A binder for this site on a galectin from Littorina saxatilis faces a mixed chemical problem. Greasy and aromatic side chains lie alongside charged ones, spread over beta strands and loops, so it must cover nonpolar surface while giving nearby charges suitable partners.

Target sequence: MSTSKVLLYKARSPPFHLPLDCVGIGMVLDIDGRRTENEAFSINLSSAPDLSKDVFIHFSPRPQQNKIVLNTMKDGKWCKEESIPWYDMFDINIDFKLRLTAAQNGYEIYDRRDVPRLIGTFAYRQKMECNYLVFGGQGCTISFAERD

The starting design is a 76-residue minibinder that meets the target with two helices: LLNVDLSGLPPKVREFMKDFLYVLDRVQGRLMRKFVRALREAGGDPKKIAQLIEEYAKARVEDTEQTYALVAEQNQ

The predicted pose of the binder on its target:
Amino acid sequence: MSTSKVLLYKARSPPFHLPLDCVGIGMVLDIDGRRTENEAFSINLSSAPDLSKDVFIHFSPRPQQNKIVLNTMKDGKWCKEESIPWYDMFDINIDFKLRLTAAQNGYEIYDRRDVPRLIGTFAYRQKMECNYLVFGGQGCTISFAERD
Amino acid sequence: LLNVDLSGLPPKVREFMKDFLYVLDRVQGRLMRKFVRALREAGGDPKKIAQLIEEYAKARVEDTEQTYALVAEQNQ
């Protein structure tokens, strides 16, 4: 029976980063927050404390585009963008409870406000060597982050 | 657990306890759900149940220690 590791318990607004040790298949990352403005924000698994090098998954709710963008960055260059339809957990002034897992065949993204509901997937495009959980953009507050 | 009356404590102690209890409640809730799931999978086997209780007790101590360390560091 394993314990979880709390990464953040006091609210912060992007941009900021948290150290993230030993990521690989089996990782479960729970992130609580709230969208407060009409601007995009992002949640990223990164090799650097910013988005300057390798980003293994970029997850970006973009309310002005009415979609959620998924991408990877390799050697400082964004790759082919994917998107999923806007999801109402990220509506303005709604508390979101997000789960990001590194599953066998890719990343899985869940709404965990109740029974976890899969809202998106993203295939691995490069070997994951991330060291940071990076929160980019603005327009939200992150209130809790926990790694299981 | 978050409904513990903290009035009467010095302000620094009150803030520490508020943070500590908040984080601890979150992590203990997750641990309890893992424990209950494992108990269901044990199917009433007394040896498995005893092992799970021992593992739960150890994990609970570890969660408490990690929570203390995290909150103490951030309230220095």

All structures and effects on binding described here come from computational prediction, with no laboratory measurement behind them.

## Candidate 1: V23A

Val23, in the binder's first helix, rests against the target's Val6 and Tyr9. What does V23A do to binding?

Result: Decline, according to the prediction.

The model finds no convincing placement for this binder. Alanine probably leaves a gap where valine's branched side chain fills the nonpolar patch. The starting design stays.

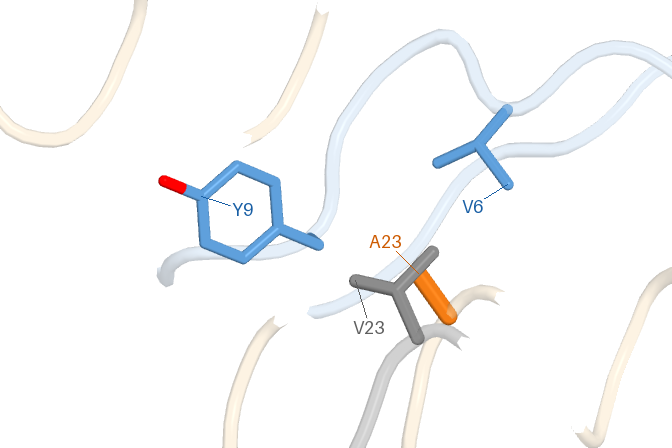
V23A beside the target's Val6 and Tyr9, with the old side chain gray, the new one orange and target residues blue. The close-ups each come from a single predicted structure, whose polar contacts are dashed; only those that persist from model to model count as bonds in the text.

## Candidate 2: K34M, E55I and L70V

In the first helix, Lys34 hydrogen-bonds to the backbone of target Ser2 and forms a salt bridge with Asp148. In the second, Glu55 grazes target Met1, and Leu70 lies against Val6 and Tyr9. Are K34M, E55I and L70V together a good idea?

Result: A bad idea, with a steep drop in predicted binding.

No reliable bound arrangement emerges. Methionine cannot form a salt bridge and valine has less reach than leucine, but the blame cannot be assigned to one change.

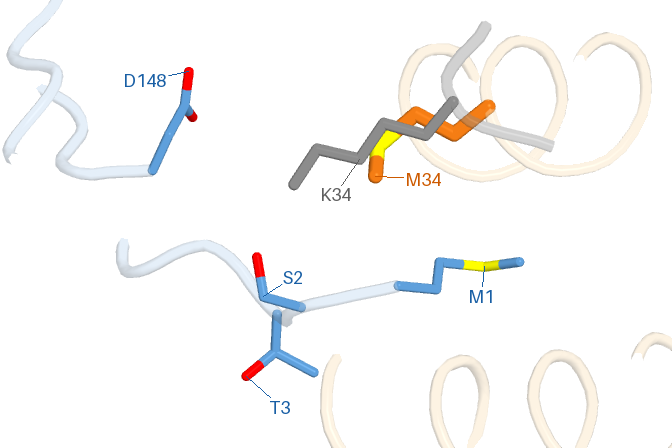
K34M with the target's Met1, Ser2, Thr3 and Asp148.

## Candidate 3: D63H

Asp63, in the binder's second helix, sits against target Thr3. Does D63H tend to improve binding or spoil it?

Result: It tends to spoil it in the model.

The binder's position becomes uncertain. Histidine's ring may be too bulky for this spot, and the starting design remains the best design so far.

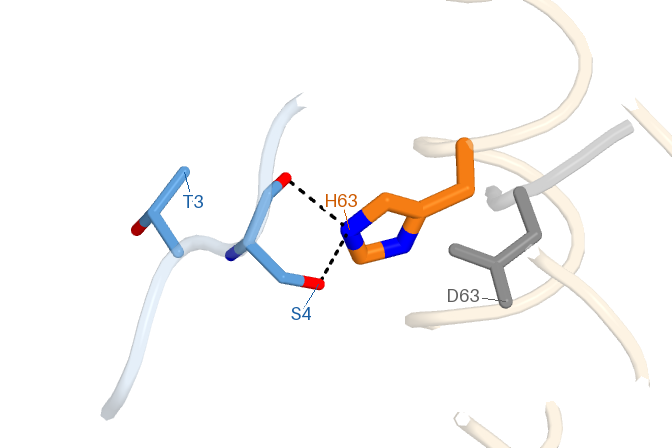
D63H near the target's Thr3 and Ser4.

## Candidate 4: L70F

The binder's Leu70 contacts Val6 and Tyr9 along the target's opening stretch. How does L70F affect the bound state?

Result: The bound state is predicted to be stabilised.

Phe70 keeps those contacts and also reaches target Leu7, while binder Glu55 gains a hydrogen bond to the backbone of Met1. The broad aromatic ring likely covers this nonpolar surface more fully. L70F is carried forward as the best design so far.

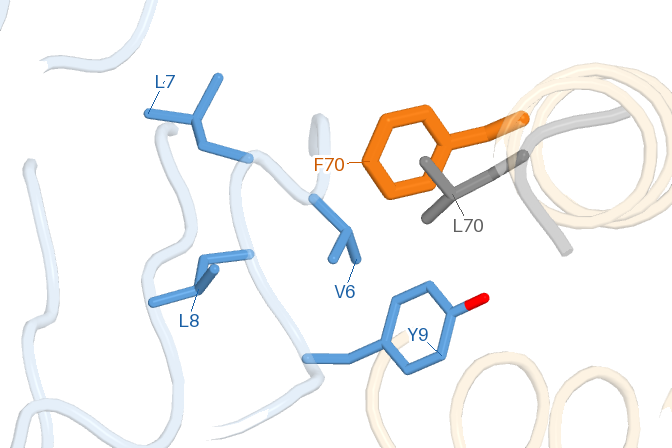
L70F alongside the target's Val6, Leu7, Leu8 and Tyr9.

## Candidate 5: E15L, L31I and F35R

In the binder's first helix, Glu15 has no lasting contact with the target, while Leu31 and Phe35 nestle against its Met1. Is binding lower or higher after E15L, L31I and F35R?

Result: Much lower, the model predicts.

It cannot settle on a bound structure. Putting charged arginine beside a greasy methionine is a plausible cause, though the other changes may contribute.

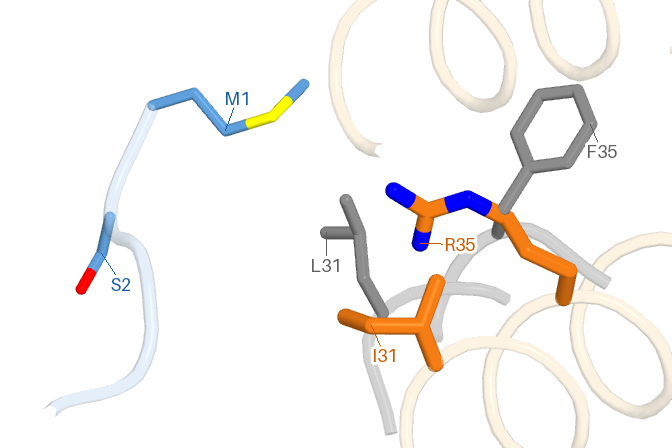
L31I and F35R near the target's Met1 and Ser2.

## Candidate 6: E62K

Glu62, in the binder's second helix, leans on target Thr3. Would reversing its charge with E62K make the binder better?

Result: Probably not; predicted binding looks unchanged.

Lys62 still touches Thr3, and new hydrogen bonds link binder Lys34 to Ser2 and binder Gln66 to Thr3, without a clear benefit. Threonine is neutral, which may explain the indifference to charge. The change is set aside.

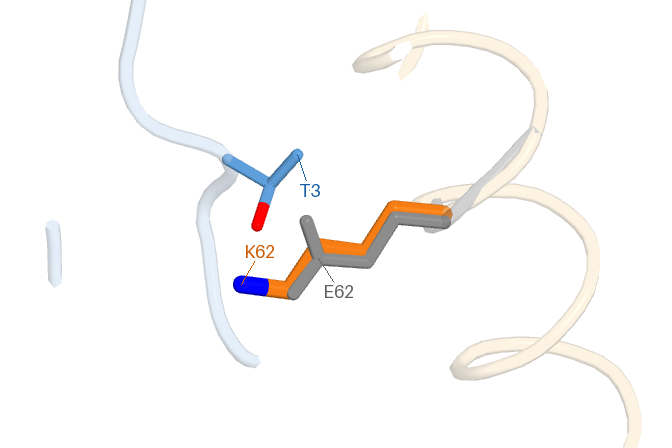
E62K next to the target's Thr3.

## Candidate 7: A69K

Ala69 is in the binder's second helix and makes no consistent target contact. What is the effect of A69K on binding?

Result: None, as far as the model can tell.

Lys69 also stays clear of the target, presumably leaving its charge in water. A hydrogen bond from binder Asn75 to target Tyr9 disappears at no evident cost. The L70F design stays.

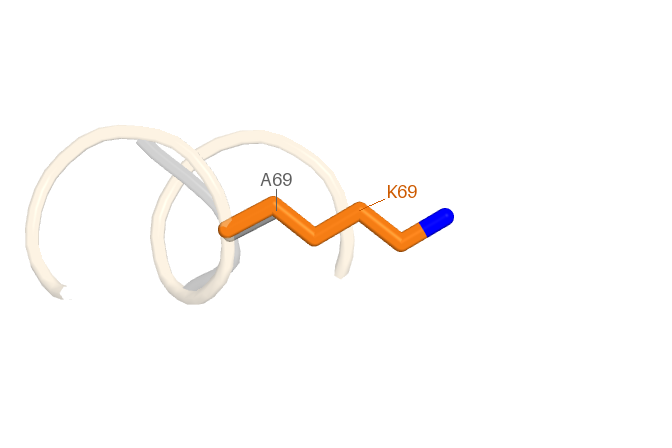
A69K, with no target residue close enough to be drawn.

## Candidate 8: R26K

Arg26, in the binder's first helix, forms a salt bridge with target Asp32 and lies against Phe144, close to the like charge of Arg112. Is R26K a good idea or a bad one?

Result: A bad one; predicted affinity drops.

Lys26 retains the Phe144 contact but loses the salt bridge, and moving away from Arg112 does not compensate. Arginine's longer reach and broad charged tip seem to matter beyond charge alone.

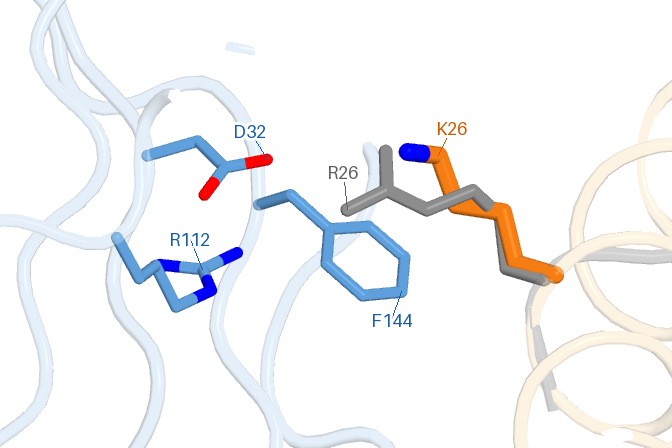
R26K among the target's Asp32, Arg112 and Phe144.

## Candidate 9: D19S, L31K and Y56F

Asp19, in the binder's first helix, touches and hydrogen-bonds to target Tyr9 and pairs with Lys10. Binder Leu31 and Tyr56, on opposite helices, both contact Met1. Do D19S, L31K and Y56F help binding or harm it?

Result: They are predicted to harm it severely.

The model gives no trustworthy complex. Serine gives up the charge that pairs with Lys10, lysine brings charge next to Met1, and phenylalanine lacks tyrosine's hydroxyl. Any of these could contribute.

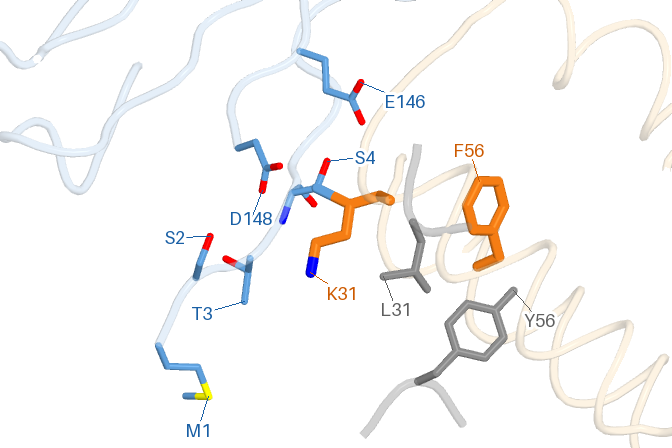
L31K and Y56F with target residues including Met1, Ser2, Glu146 and Asp148.

## Candidate 10: E62Q

The binder's Glu62 rests on target Thr3, and E62Q removes its charge while keeping its size. What happens to the bound state?

Result: It is essentially unaltered in the prediction.

Gln62 keeps the contact, and binder Lys34 gains a hydrogen bond to Ser2. Negative, positive and neutral side chains all fare alike here, suggesting that a long polar side chain is enough. Glu62 stays for now.

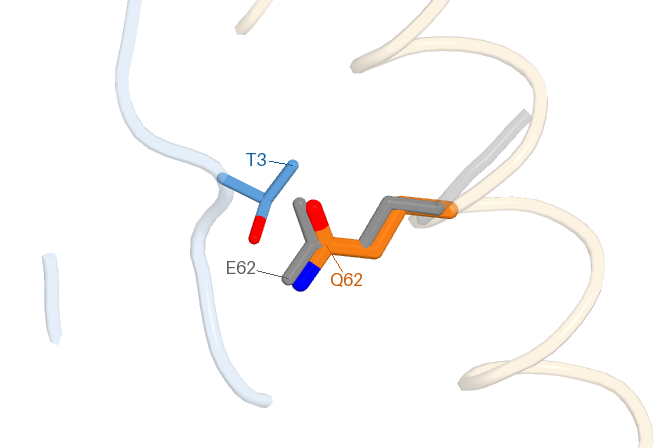
E62Q beside the target's Thr3.

## Candidate 11: Y22N

Tyr22, in the binder's first helix, contacts the target's Tyr9 and Phe144. Is binding lower or higher with Y22N?

Result: Lower, by the model's estimate.

Asn22 has no persistent contact with the target. A small amide probably cannot span these aromatic side chains as a ring can, so tyrosine is kept.

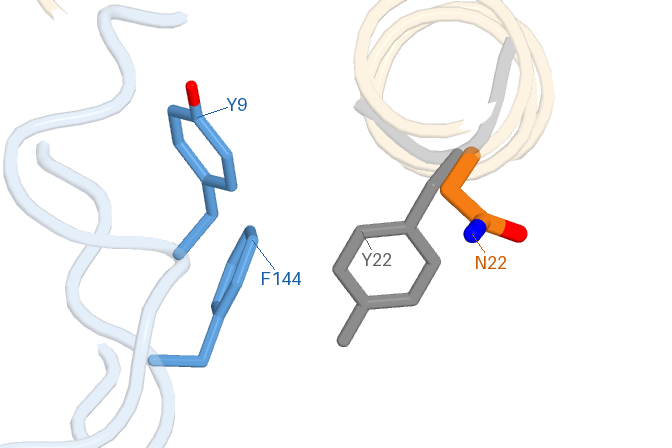
Y22N with the target's Tyr9 and Phe144.

## Candidate 12: N75H

Asn75, at the end of the binder's second helix, hydrogen-bonds to target Tyr9. Would N75H improve the binder?

Result: Probably not; modelled binding is about the same.

His75 only brushes Tyr9. As candidate 7 also suggests, this hydrogen bond seems dispensable, perhaps because water can replace it. The change is not kept.

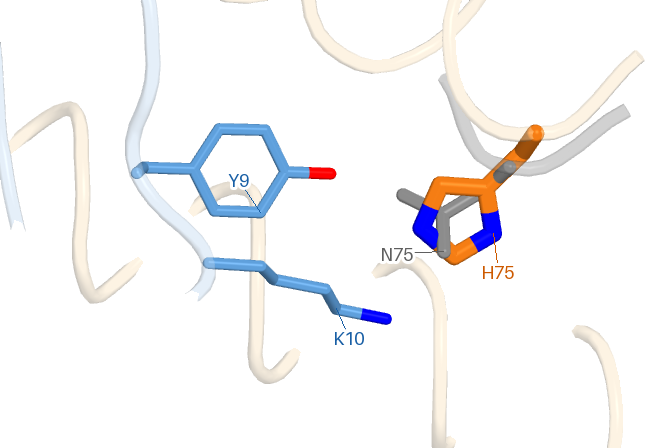
N75H near the target's Tyr9 and Lys10.

## Candidate 13: R30Y

Arg30, in the binder's first helix, forms salt bridges with the target's Asp30, Glu146 and Asp148, despite the nearby positive Arg99. How would you sum up the effect of R30Y?

Result: A sharp decline in predicted binding.

The binder no longer has a well-defined place on the target. Tyrosine offers no positive charge, which likely leaves the acidic cluster without its central partner.

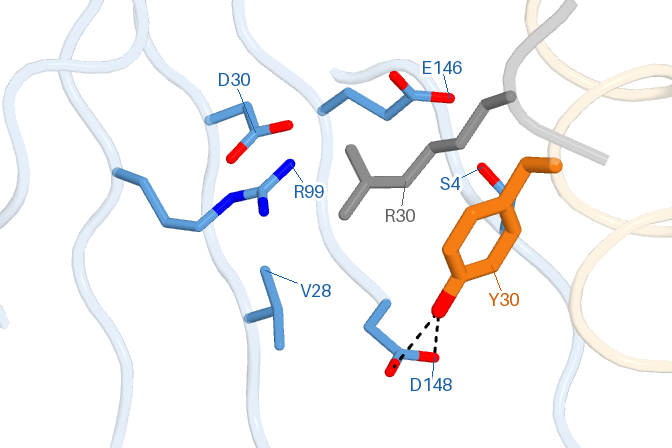
R30Y with target residues including Asp30, Arg99, Glu146 and Asp148.

## Candidate 14: E15D

Glu15, in the binder's first helix, has no regular partner on the target. Is shortening it with E15D a good idea?

Result: Neither good nor bad; predicted binding holds steady.

Asp15 makes no stable contact either, so there is probably little to gain or lose. The L70F design remains the best design so far.

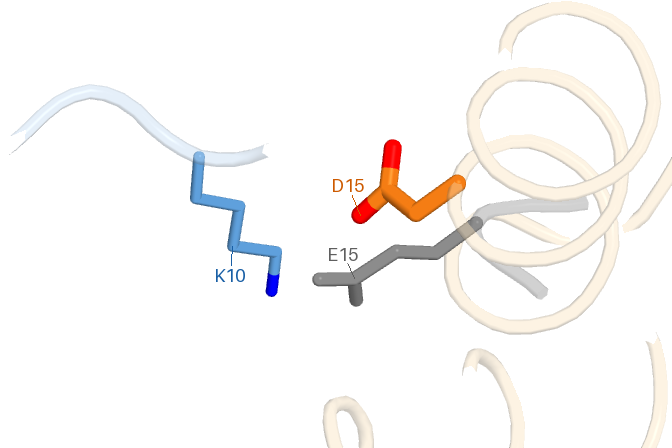
E15D and the target's Lys10.

## Candidate 15: K34E

The binder's Lys34 links the target's Ser2 backbone and Asp148. Does K34E tend to strengthen binding or weaken it?

Result: It tends to weaken it, the prediction says.

Glu34 loses those interactions and merely skims Met1 and Ser2. The hydrogen bonds from binder Glu55 to Met1 and Asn75 to Tyr9 also go. Losing the attraction to Asp148 is the likely cause, and may have hurt candidate 2 as well.

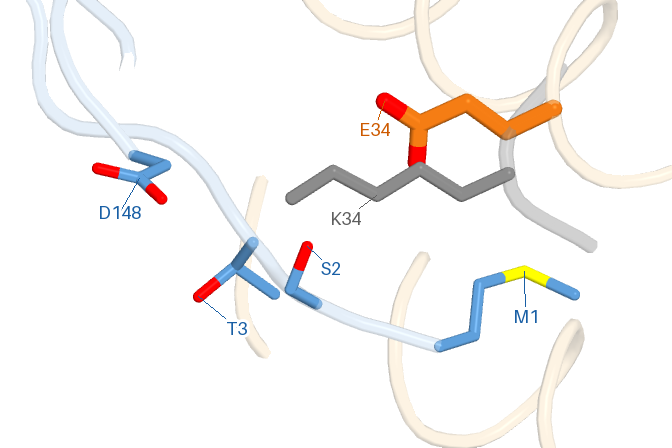
K34E with the target's Met1, Ser2, Thr3 and Asp148.

## Candidate 16: E62K, D63N and N75L

On the binder's second helix, Glu62 and Asp63 contact target Thr3, and Asn75 hydrogen-bonds to Tyr9. How do E62K, D63N and N75L together affect the bound state?

Result: It is greatly stabilised in the model, and all three changes are kept.

Lys62 and Asn63 still lie against Thr3, Leu75 lightly touches Tyr9 and Lys10, and binder Gln66 gains a hydrogen bond to Thr3. Asparagine, unlike histidine, preserves aspartate's size, which may be why it fits. Yet E62K alone produces the same Gln66 bond without benefit, and the other changes are untested singly. The contacts do not explain a gain this large.

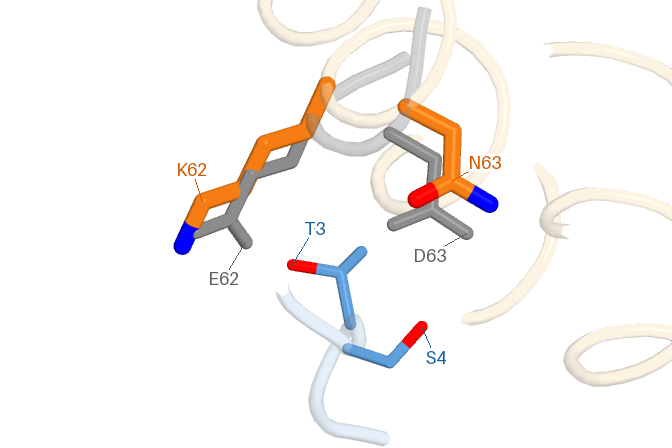
D63N and E62K near the target's Thr3 and Ser4.

## What this target wants

Candidate 16 is the best design overall, carrying E62K, D63N, L70F and N75L. Its interface is modelled with confidence, and its predicted binding is far better than the starting design's.

Final sequence: LLNVDLSGLPPKVREFMKDFLYVLDRVQGRLMRKFVRALREAGGDPKKIAQLIEEYAKARVKNTEQTYAFVAEQLQ

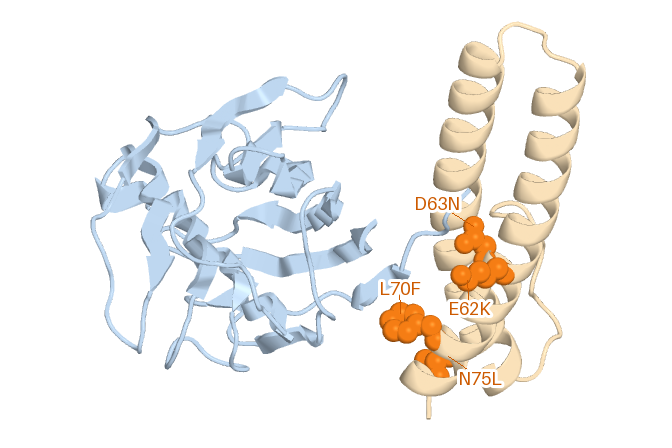
The whole final complex, with the target pale blue, the binder pale orange and side chains that differ from the start shown as orange spheres.

The predictions favor a positive stripe along the binder's first helix: Arg26 for target Asp32, Arg30 for the cluster of Asp30, Glu146 and Asp148, and Lys34 for Asp148 and the Ser2 backbone. They also favor ample nonpolar cover, with binder Tyr22 against target Tyr9 and Phe144, Val23 against Val6 and Tyr9, and Phe70 reaching Leu7 as well.

Binder Leu31, Phe35 and Tyr56 surround target Met1, and binder Asp19 pairs with Lys10. These look worth keeping, although they are only tested in groups. Positions 15, 62, 69 and 75 tolerate the single changes tried, and the predictions favor Lys62, Asn63 and Leu75 as a set.

They argue against shrinking positions 22 or 23, placing histidine at 63, and removing or reversing the positive charges that face the target's acids. Even lysine falls short of arginine at 26.